The target is a response regulatory domain-containing protein from unclassified Nitrospirota, and the sequence shown may be just one domain of it. The binder is a nanobody directed at a site made of helices, neighboring loops and a little strand surface.

Target sequence: MLVAEDSLTGLKLIEKALADAGYETVTATDGEEADRKIRTEPLDAAIIDIVMPKKNGYQVCRELRKDPNYQYLPIIFISSKNEASDRIWGLRQGANEYLVKPFQMTDLVNTLRKYIPIS

Starting nanobody: EVQLQESGGGLVQAGGSLRLSCAASGSIANFFFMGWYRQAPGKQREVVAVITRSGSTIYVDSVKGRFTISRDNAKNTVYLQMNSLKPEDTAVYYCNVAQKPDDDSEEWGKGTLVTVSS

Structure prediction before any mutation:
């Protein structure tokens, strides 16, 4: 799965949690890198920080949803914004879920399980 | 293509309860999200509550703890249980669904009037 986060500390924490749960990760540190990697890598899901350089998470998500190949790719937003209006707006941009920072890594993994079937 | 029909609105005293229903003409099991909105006289339509396909729910602060959104996929119906109603909850309540994550043709119901008297 892809993890797009412009904080190197945050990125490493998420990568480690996902690796410990048995997931392979592809990382990006800005929105243009995230968009490119989602379209070129074989991904089962994407975790996207809303605030990123070059292209924010809302833009990445909205553009992906316009492409039929990515219409149903599971997308989880992460952000420090915790108001209901921000969270609902994120879902209307096409994200499946919205996690508010700081979040427990177990919550992230459990959220992913809702969208990635256990074989 | 999907048609929505709201019901359950009416006049109620402050502190009372109402349950709104939104019946869909087709299957709702795979809808991207479903939600309730409201519009008070002279105001913009505002979100009240949303439920995602996975069952995650989000409420605006003004209704949190008083309103509960739910859905019954077998009946193709979304509900809004409204408890501890206040006069400021008076509005036309609208059901909205998104069949796909990028659904530009978001489906809206006709609305149901809720009036809460003091």
């Amino acid at each position: 799965m892809l993890v797009a986060e412009d904080s190197l500390t945050g990125l490493k924490l998420i990568e480690k949690a996902l690796a410990d749960a048995g997931y392979e990760t592809v990382t990006a540190t800005d929105g243009e890198e995230a968009d490119r990697k989602i379209r070129t890598e074989p991904l089962d899901a994407a975790i996207i920080d809303i605030v990123m350089p070059k292209k924010n998470g809302y833009q990445v998500c909205r553009e992906l949803r316009k492409d039929p190949n990515y219409q149903y790719l599971p997308i989880i937003f992460i952000s420090s914004k915790n108001e209901a209006s921000d969270r609902i707006w994120g879902l209307r941009q096409g994200a499946n879920e919205y996690l508010v920072k700081p979040f427990q890594m177990t919550d992230l993994v459990n959220t992913l399980r809702k969208y990635i079937p256990i074989s | 293509e999907v048609q929505l029909q709201e019901s359950g609105g009416g006049l109620v005293q402050a502190g009372g309860s109402l349950r709104l229903s939104c019946a869909a003409s087709g299957s709702i099991a795979n809808f991207f999200f479903m939600g309730w909105y409201r519009q008070a006289p002279g105001k913009q339509r505002e979100v009240v509550a949303v439920i995602t396909r996975s069952g995650s729910t989000i409420y605006v602060d003004s209704v949190k703890g008083r309103f509960t959104i739910s859905r019954d996929n077998a009946k193709n119906t979304v509900y809004l249980q409204m408890n501890s109603l206040k006069p400021e909850d008076t509005a036309v309540y609208y059901c909205n669904v998104a069949q796909k994550p990028d659904d530009d043709s978001e489906e809206w119901g006709k609305g149901t009037l809720v009036t809460v008297s003091s």

The site includes the target's nonpolar I88 and L91, its charged R92 and E97, and loops around Q71 and G94. Initially, binder F32 lies against target G94, A95 and N96, binder I58 rests on the helix bearing I88, and binder E106 forms a salt bridge with target R92. Numbering is sequential along each chain and follows no antibody scheme. All structures and outcomes here are computed from models of the interface, not measured.

## Mutant 1

What does K100->L, in the binder's CDR3, do to the starting design?

Prediction: Binding is expected to stay about the same. Lysine only grazes target Q71 and Y72, and leucine is similarly loose beside R65, Q71 and R92. Neither is firmly engaged, which may be why removing the charge matters little. The starting design remains the running best.

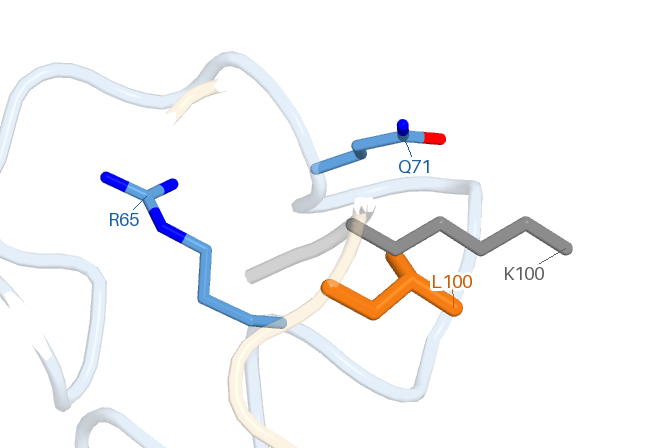
K100->L near target R65 and Q71, with the old binder overlaid on the new pose, the old side chain gray, the new one orange and target residues blue. Throughout, dashed lines are the polar contacts of just the one model drawn; the text counts only contacts that most of the models share.

## Mutant 2

How does S56->T, which adds a methyl group in CDR2, compare?

Prediction: Modelled binding is essentially unchanged. Serine's hydrogen bond to target E97 gives way to glancing contact with E97 and K114, suggesting that this bond is dispensable here. The mutation is not kept.

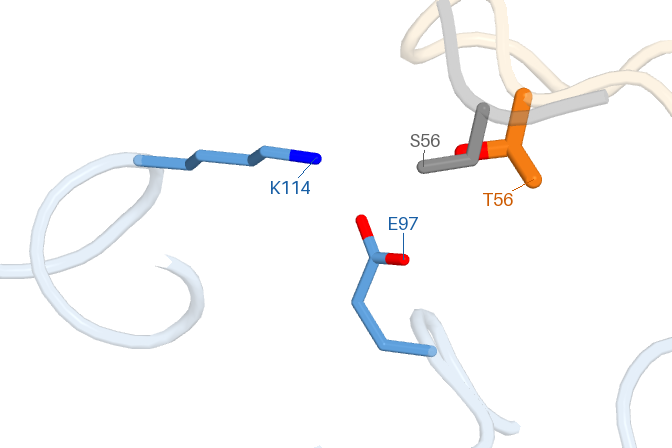
S56->T beside target E97 and K114.

## Mutant 3

What follows from F33->L in CDR1?

Prediction: This mutation is predicted to improve binding. Phenylalanine lies against target R92, whereas leucine meets target L91. Binder T52 also gains packing against target E97, though binder D102 loses its contact with target R65. The smaller aliphatic side chain plausibly fits better beside another leucine and lets CDR2 settle. This mutant becomes the running best.

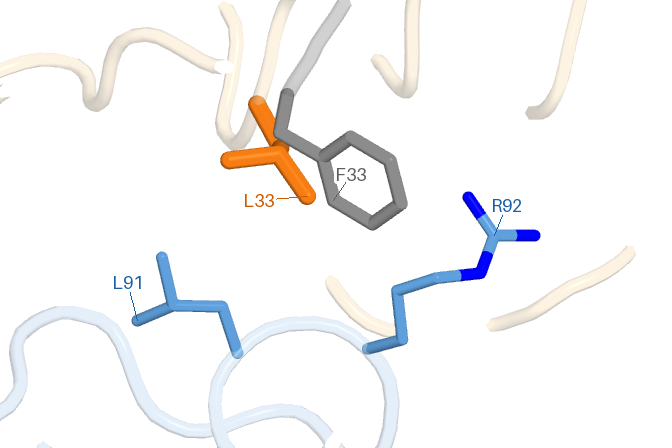
F33->L with target L91 and R92.

## Mutant 4

With L33 in the binder, what does S56->T do?

Prediction: No real change in binding is expected. Serine and threonine both hydrogen-bond to target E97 in this setting, and the extra methyl group appears to add nothing. The running best keeps serine.

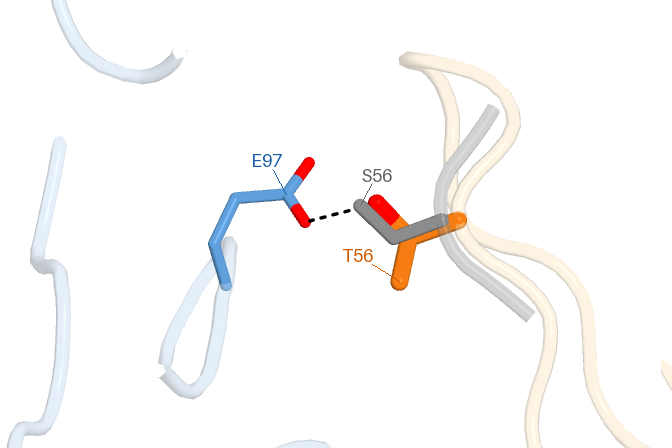
S56->T next to target E97.

## Mutant 5

How does the CDR2 pair S54->F + I58->A fare?

Prediction: The pair is predicted to impair binding greatly and is discarded. Binder S54 hydrogen-bonds to target E97 and touches K114 and Y115, but the pose shifts and phenylalanine lands on target R65 and N96. Alanine at 58 retains contact with target R87 and I88 while losing A84 and L91. This mutant alone cannot divide the blame between the two mutations.

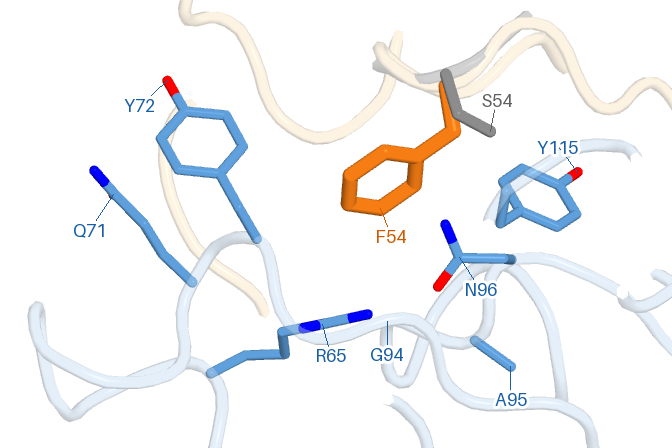
S54->F, with the old binder overlaid on the new pose, among target residues including R65, N96 and Y115.

## Mutant 6

What happens with F32->Y + T57->I, in CDR1 and CDR2?

Prediction: Together they are predicted to impair binding severely, so neither is kept. Phenylalanine rests on target G94, A95 and N96. Tyrosine packs only against G94 and hydrogen-bonds to the backbone of L91, G94 and A95. Position 57 loses a faint contact with target R87, and binder T52 lets go of target E97. The new hydrogen bonds may not repay the lost packing and the cost of taking a hydroxyl out of water, although the mutations are not separated here.

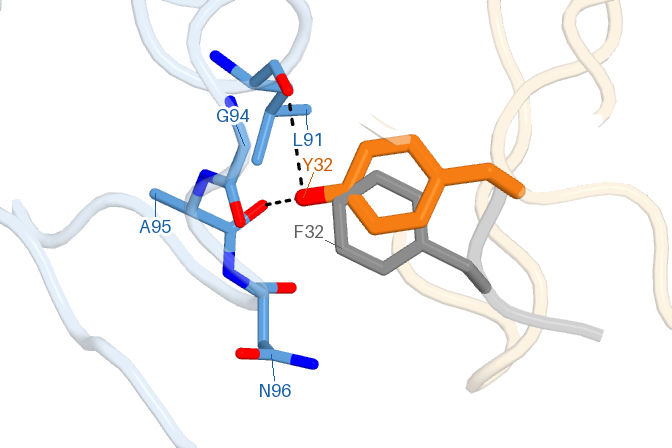
F32->Y with target L91, G94, A95 and N96.

## Mutant 7

What about F32->L + T57->Q at the same positions?

Prediction: This combination is predicted to impair binding. Leucine touches target R92 and G94, giving up the ring's contacts with A95 and N96. Glutamine finds no lasting partner where threonine brushes target R87, and binder T52 again loses target E97. Poorer coverage of the target loop is a possible cause. The running best stands.

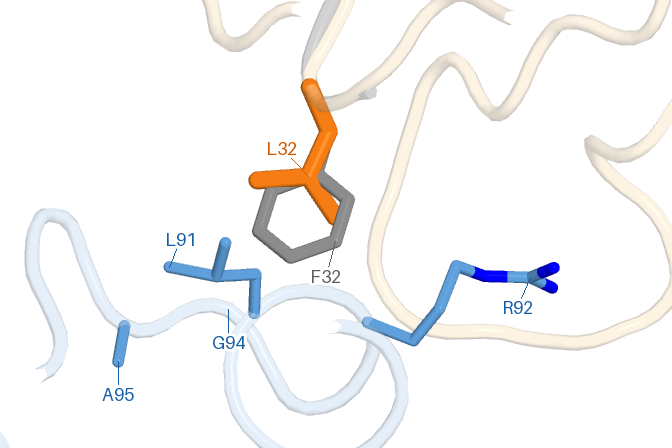
F32->L near target L91, R92, G94 and A95, with the old binder superimposed on the new pose.

## Mutant 8

What does S54->F do to the running best on its own?

Prediction: It is predicted to impair binding sharply and is not adopted. The pose shifts, and phenylalanine lies on target N96, away from serine's partners E97, K114 and Y115. Binder F32 loses target A95 and N96, and binder L33 trades target L91 for R92. In this design, the bulky ring seems to be accommodated at the expense of CDR1 packing.

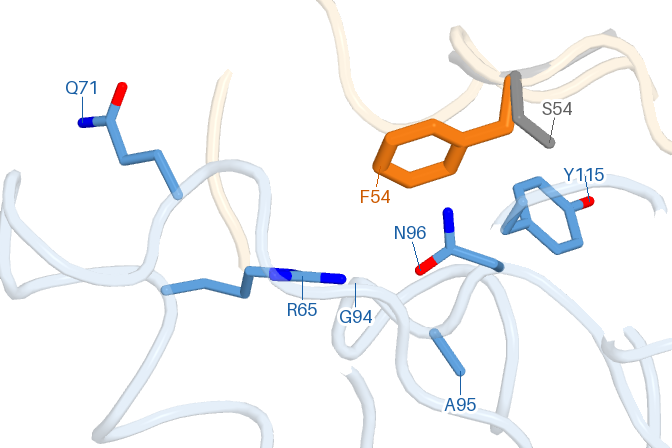
S54->F, with the old binder superimposed on the new pose, amid target residues including R65, A95, N96 and Y115.

## Mutant 9

And what does I58->A do on its own?

Prediction: The mutation is predicted to impair binding greatly. Isoleucine spans target A84, R87, I88 and L91, while alanine reaches only I88. Nearby, binder T52 loses target E97 and binder S54 loses target K114. The branched nonpolar side chain probably anchors CDR2 against the helix, and it stays in the running best.

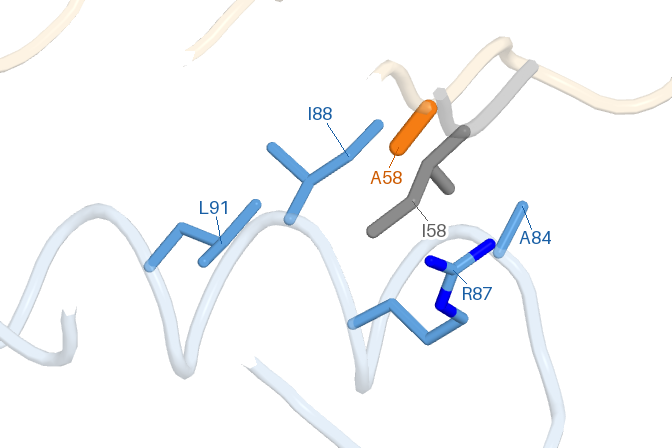
I58->A facing target A84, R87, I88 and L91.

## Mutant 10

How does Y59->F + K100->Q, in CDR2 and CDR3, turn out?

Prediction: These mutations are predicted to impair binding and are dropped. Either ring at 59 merely skims target A84. Lysine at 100 rests against target Q71 in the running best, whereas glutamine has no stable contact. Hydrogen bonds from binder Y37 to target R92 and from binder T52 to target E97 disappear, perhaps outweighing a new one from binder S56 to target K114. Neither mutation can be singled out.

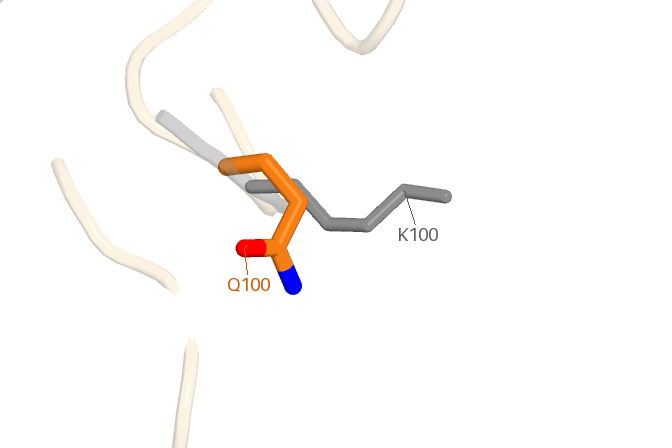
K100->Q, with the old binder overlaid on the new pose and no target residue close enough to draw.

## Mutant 11

What is the effect of F32->L alone?

Prediction: Leucine is predicted to impair binding. It leaves target G94, A95 and N96 for R92, against which binder L33, A98 and E106 also gain packing. Meanwhile, binder T52 parts from target E97. Gathering around the arginine apparently does not replace a flat ring laid along the loop, so F32 is retained.

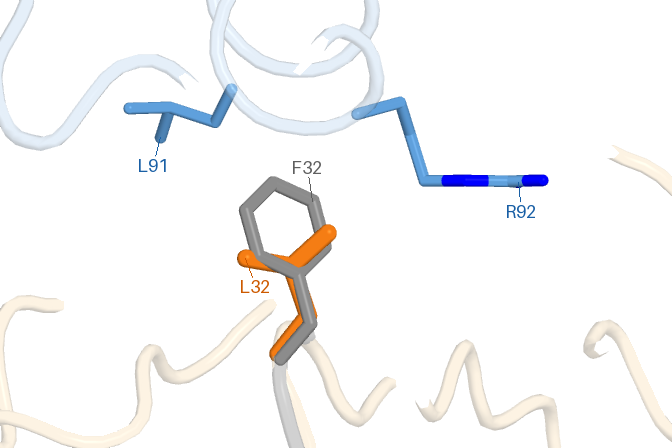
F32->L beside target L91 and R92, with the old binder overlaid on the new pose.

## Mutant 12

Where does F32->L + I58->V leave the design?

Prediction: The double mutation is predicted to impair binding and is set aside. Leucine keeps only G94 of the target loop. Valine, one carbon smaller than isoleucine, holds target A84, R87 and I88 but misses L91. Because F32->L is unfavorable by itself, the cost of valine, if any, is uncertain.

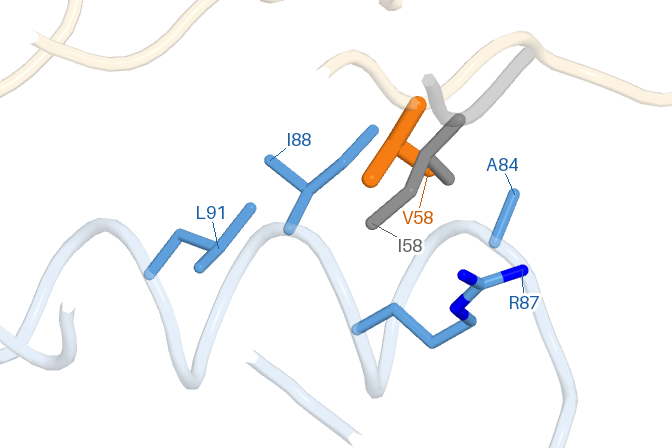
I58->V with target A84, R87, I88 and L91.

## Mutant 13

What comes of R53->I + S56->Y in CDR2?

Prediction: Computed binding stays about level. Arginine only brushes target Y115, and isoleucine has no persistent contact. Tyrosine replaces serine's hydrogen bond to target E97 with packing on L91 and E97 and a hydrogen bond to the backbone of target Y98. Losses elsewhere may cancel these gains, as binder F32 leaves target A95 and N96, and binder Y37 loses its bond to target R92. Neither mutation is kept.

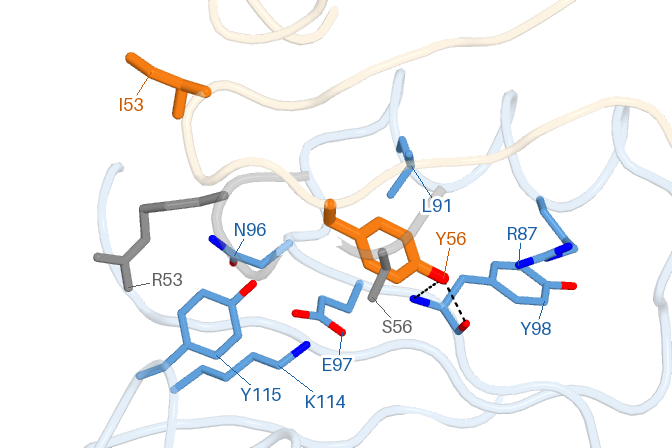
R53->I + S56->Y among target residues including L91, E97, Y98 and Y115.

## Mutant 14

How does CDR3 respond to A98->L + K100->L?

Prediction: The two leucines are predicted to improve binding, and both enter the running best. Binder L98 just reaches target R92, where alanine makes no regular contact. Binder L100 lies against target Y72 as well as lysine's partner Q71. Added nonpolar contact is a reasonable explanation, but neither mutation earns sole credit, since the earlier, neutral K100->L was tested before L33 was present.

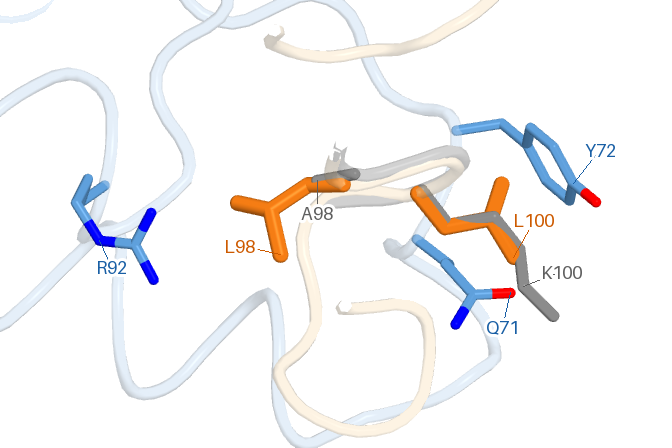
A98->L + K100->L with target Q71, Y72 and R92.

## Mutant 15

What does T57->I in CDR2 do to this running best?

Prediction: Binding is predicted to be much the same, and threonine stays. Neither side chain engages the target consistently. This hints that F32->Y drove the loss in mutant 6, although the surrounding design has since changed.

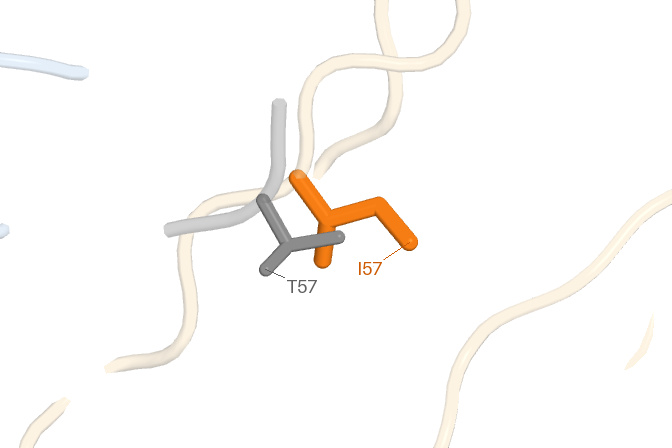
T57->I, with no target residue near enough to be shown.

## Mutant 16

With L33, L98 and L100 in the binder, how does S54->F fare?

Prediction: Here it is predicted to improve binding, and it joins the running best. Phenylalanine gives up serine's hydrogen bond to target E97 but stays against K114 and Y115, and the pose holds. A ring can pack well against a tyrosine and the hydrocarbon stem of a lysine.

The same mutation shifts the pose in mutant 8, which differs only in lacking the two CDR3 leucines. They may steady the binder enough for the ring to use this patch, though the contacts do not show how.

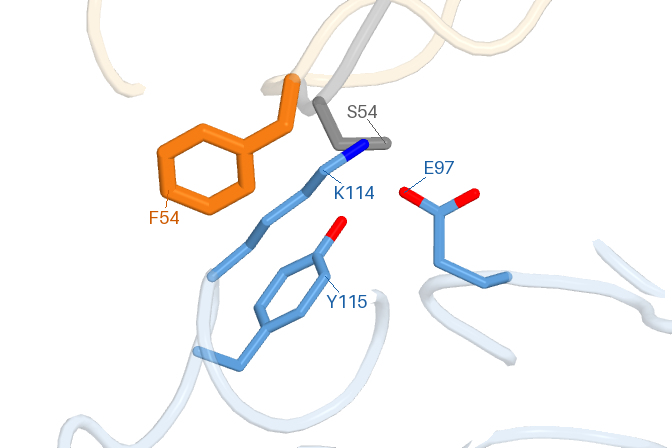
S54->F with target E97, K114 and Y115.

## Mutant 17

What results from I58->W + D102->S, in CDR2 and CDR3?

Prediction: This pair is predicted to impair binding greatly and is not carried forward. Despite its size, tryptophan touches only target A84, R87 and I88, losing isoleucine's contact with L91. Serine loses aspartate's hydrogen bond to target Q71. A poorly fitting ring, the missing bond or both could be responsible.

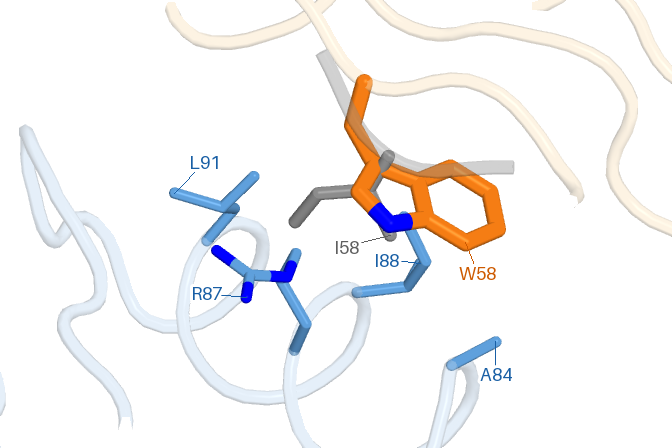
I58->W against target A84, R87, I88 and L91.

## What the predictions favor

The best design overall carries F33->L + S54->F + A98->L + K100->L. Together these are predicted to improve binding greatly over the start, and the interface is modelled with confidence.

Final nanobody: EVQLQESGGGLVQAGGSLRLSCAASGSIANFFLMGWYRQAPGKQREVVAVITRFGSTIYVDSVKGRFTISRDNAKNTVYLQMNSLKPEDTAVYYCNVLQLPDDDSEEWGKGTLVTVSS

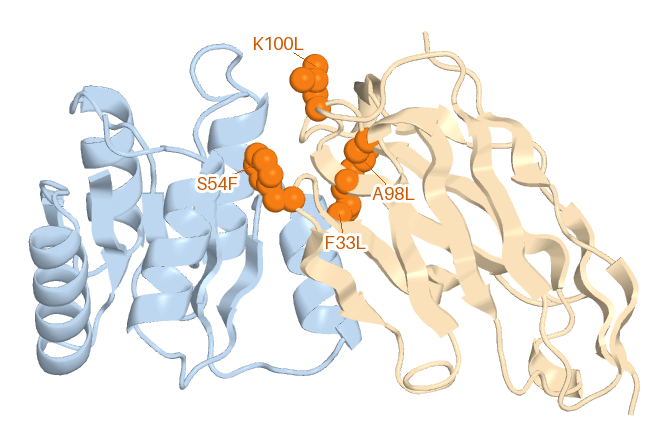
The whole final complex, with the target pale blue, the binder pale orange and side chains that differ from the start as orange spheres.

The predictions favor well-fitted aliphatic side chains on the target helix from A84 to L91. Binder I58 spans it, binder L33 meets L91, and binder V47 and V50 cover I88. The target loop from G94 to N96 is best served by phenylalanine at binder position 32. In CDR3, leucines at 98 and 100 are favored as a pair, and only with them present does binder F54 pay off against target K114 and Y115.

Polar contacts surround this packing, though most are not tested individually. Binder Y37 and N96 hydrogen-bond to target R92, which also forms a salt bridge with binder E106. Binder T52 and S56 offer hydroxyls to target E97, and binder D102 bonds to target Q71. Binder positions 56 and 57 tolerate some change without benefit.

The models argue against alanine at binder position 58 and leucine at 32. Tryptophan at 58 and tyrosine at 32 are also suspect, but appear only in double mutants. Overall, the predictions favor adding contact while preserving the packing on target L91 and the adjoining loop.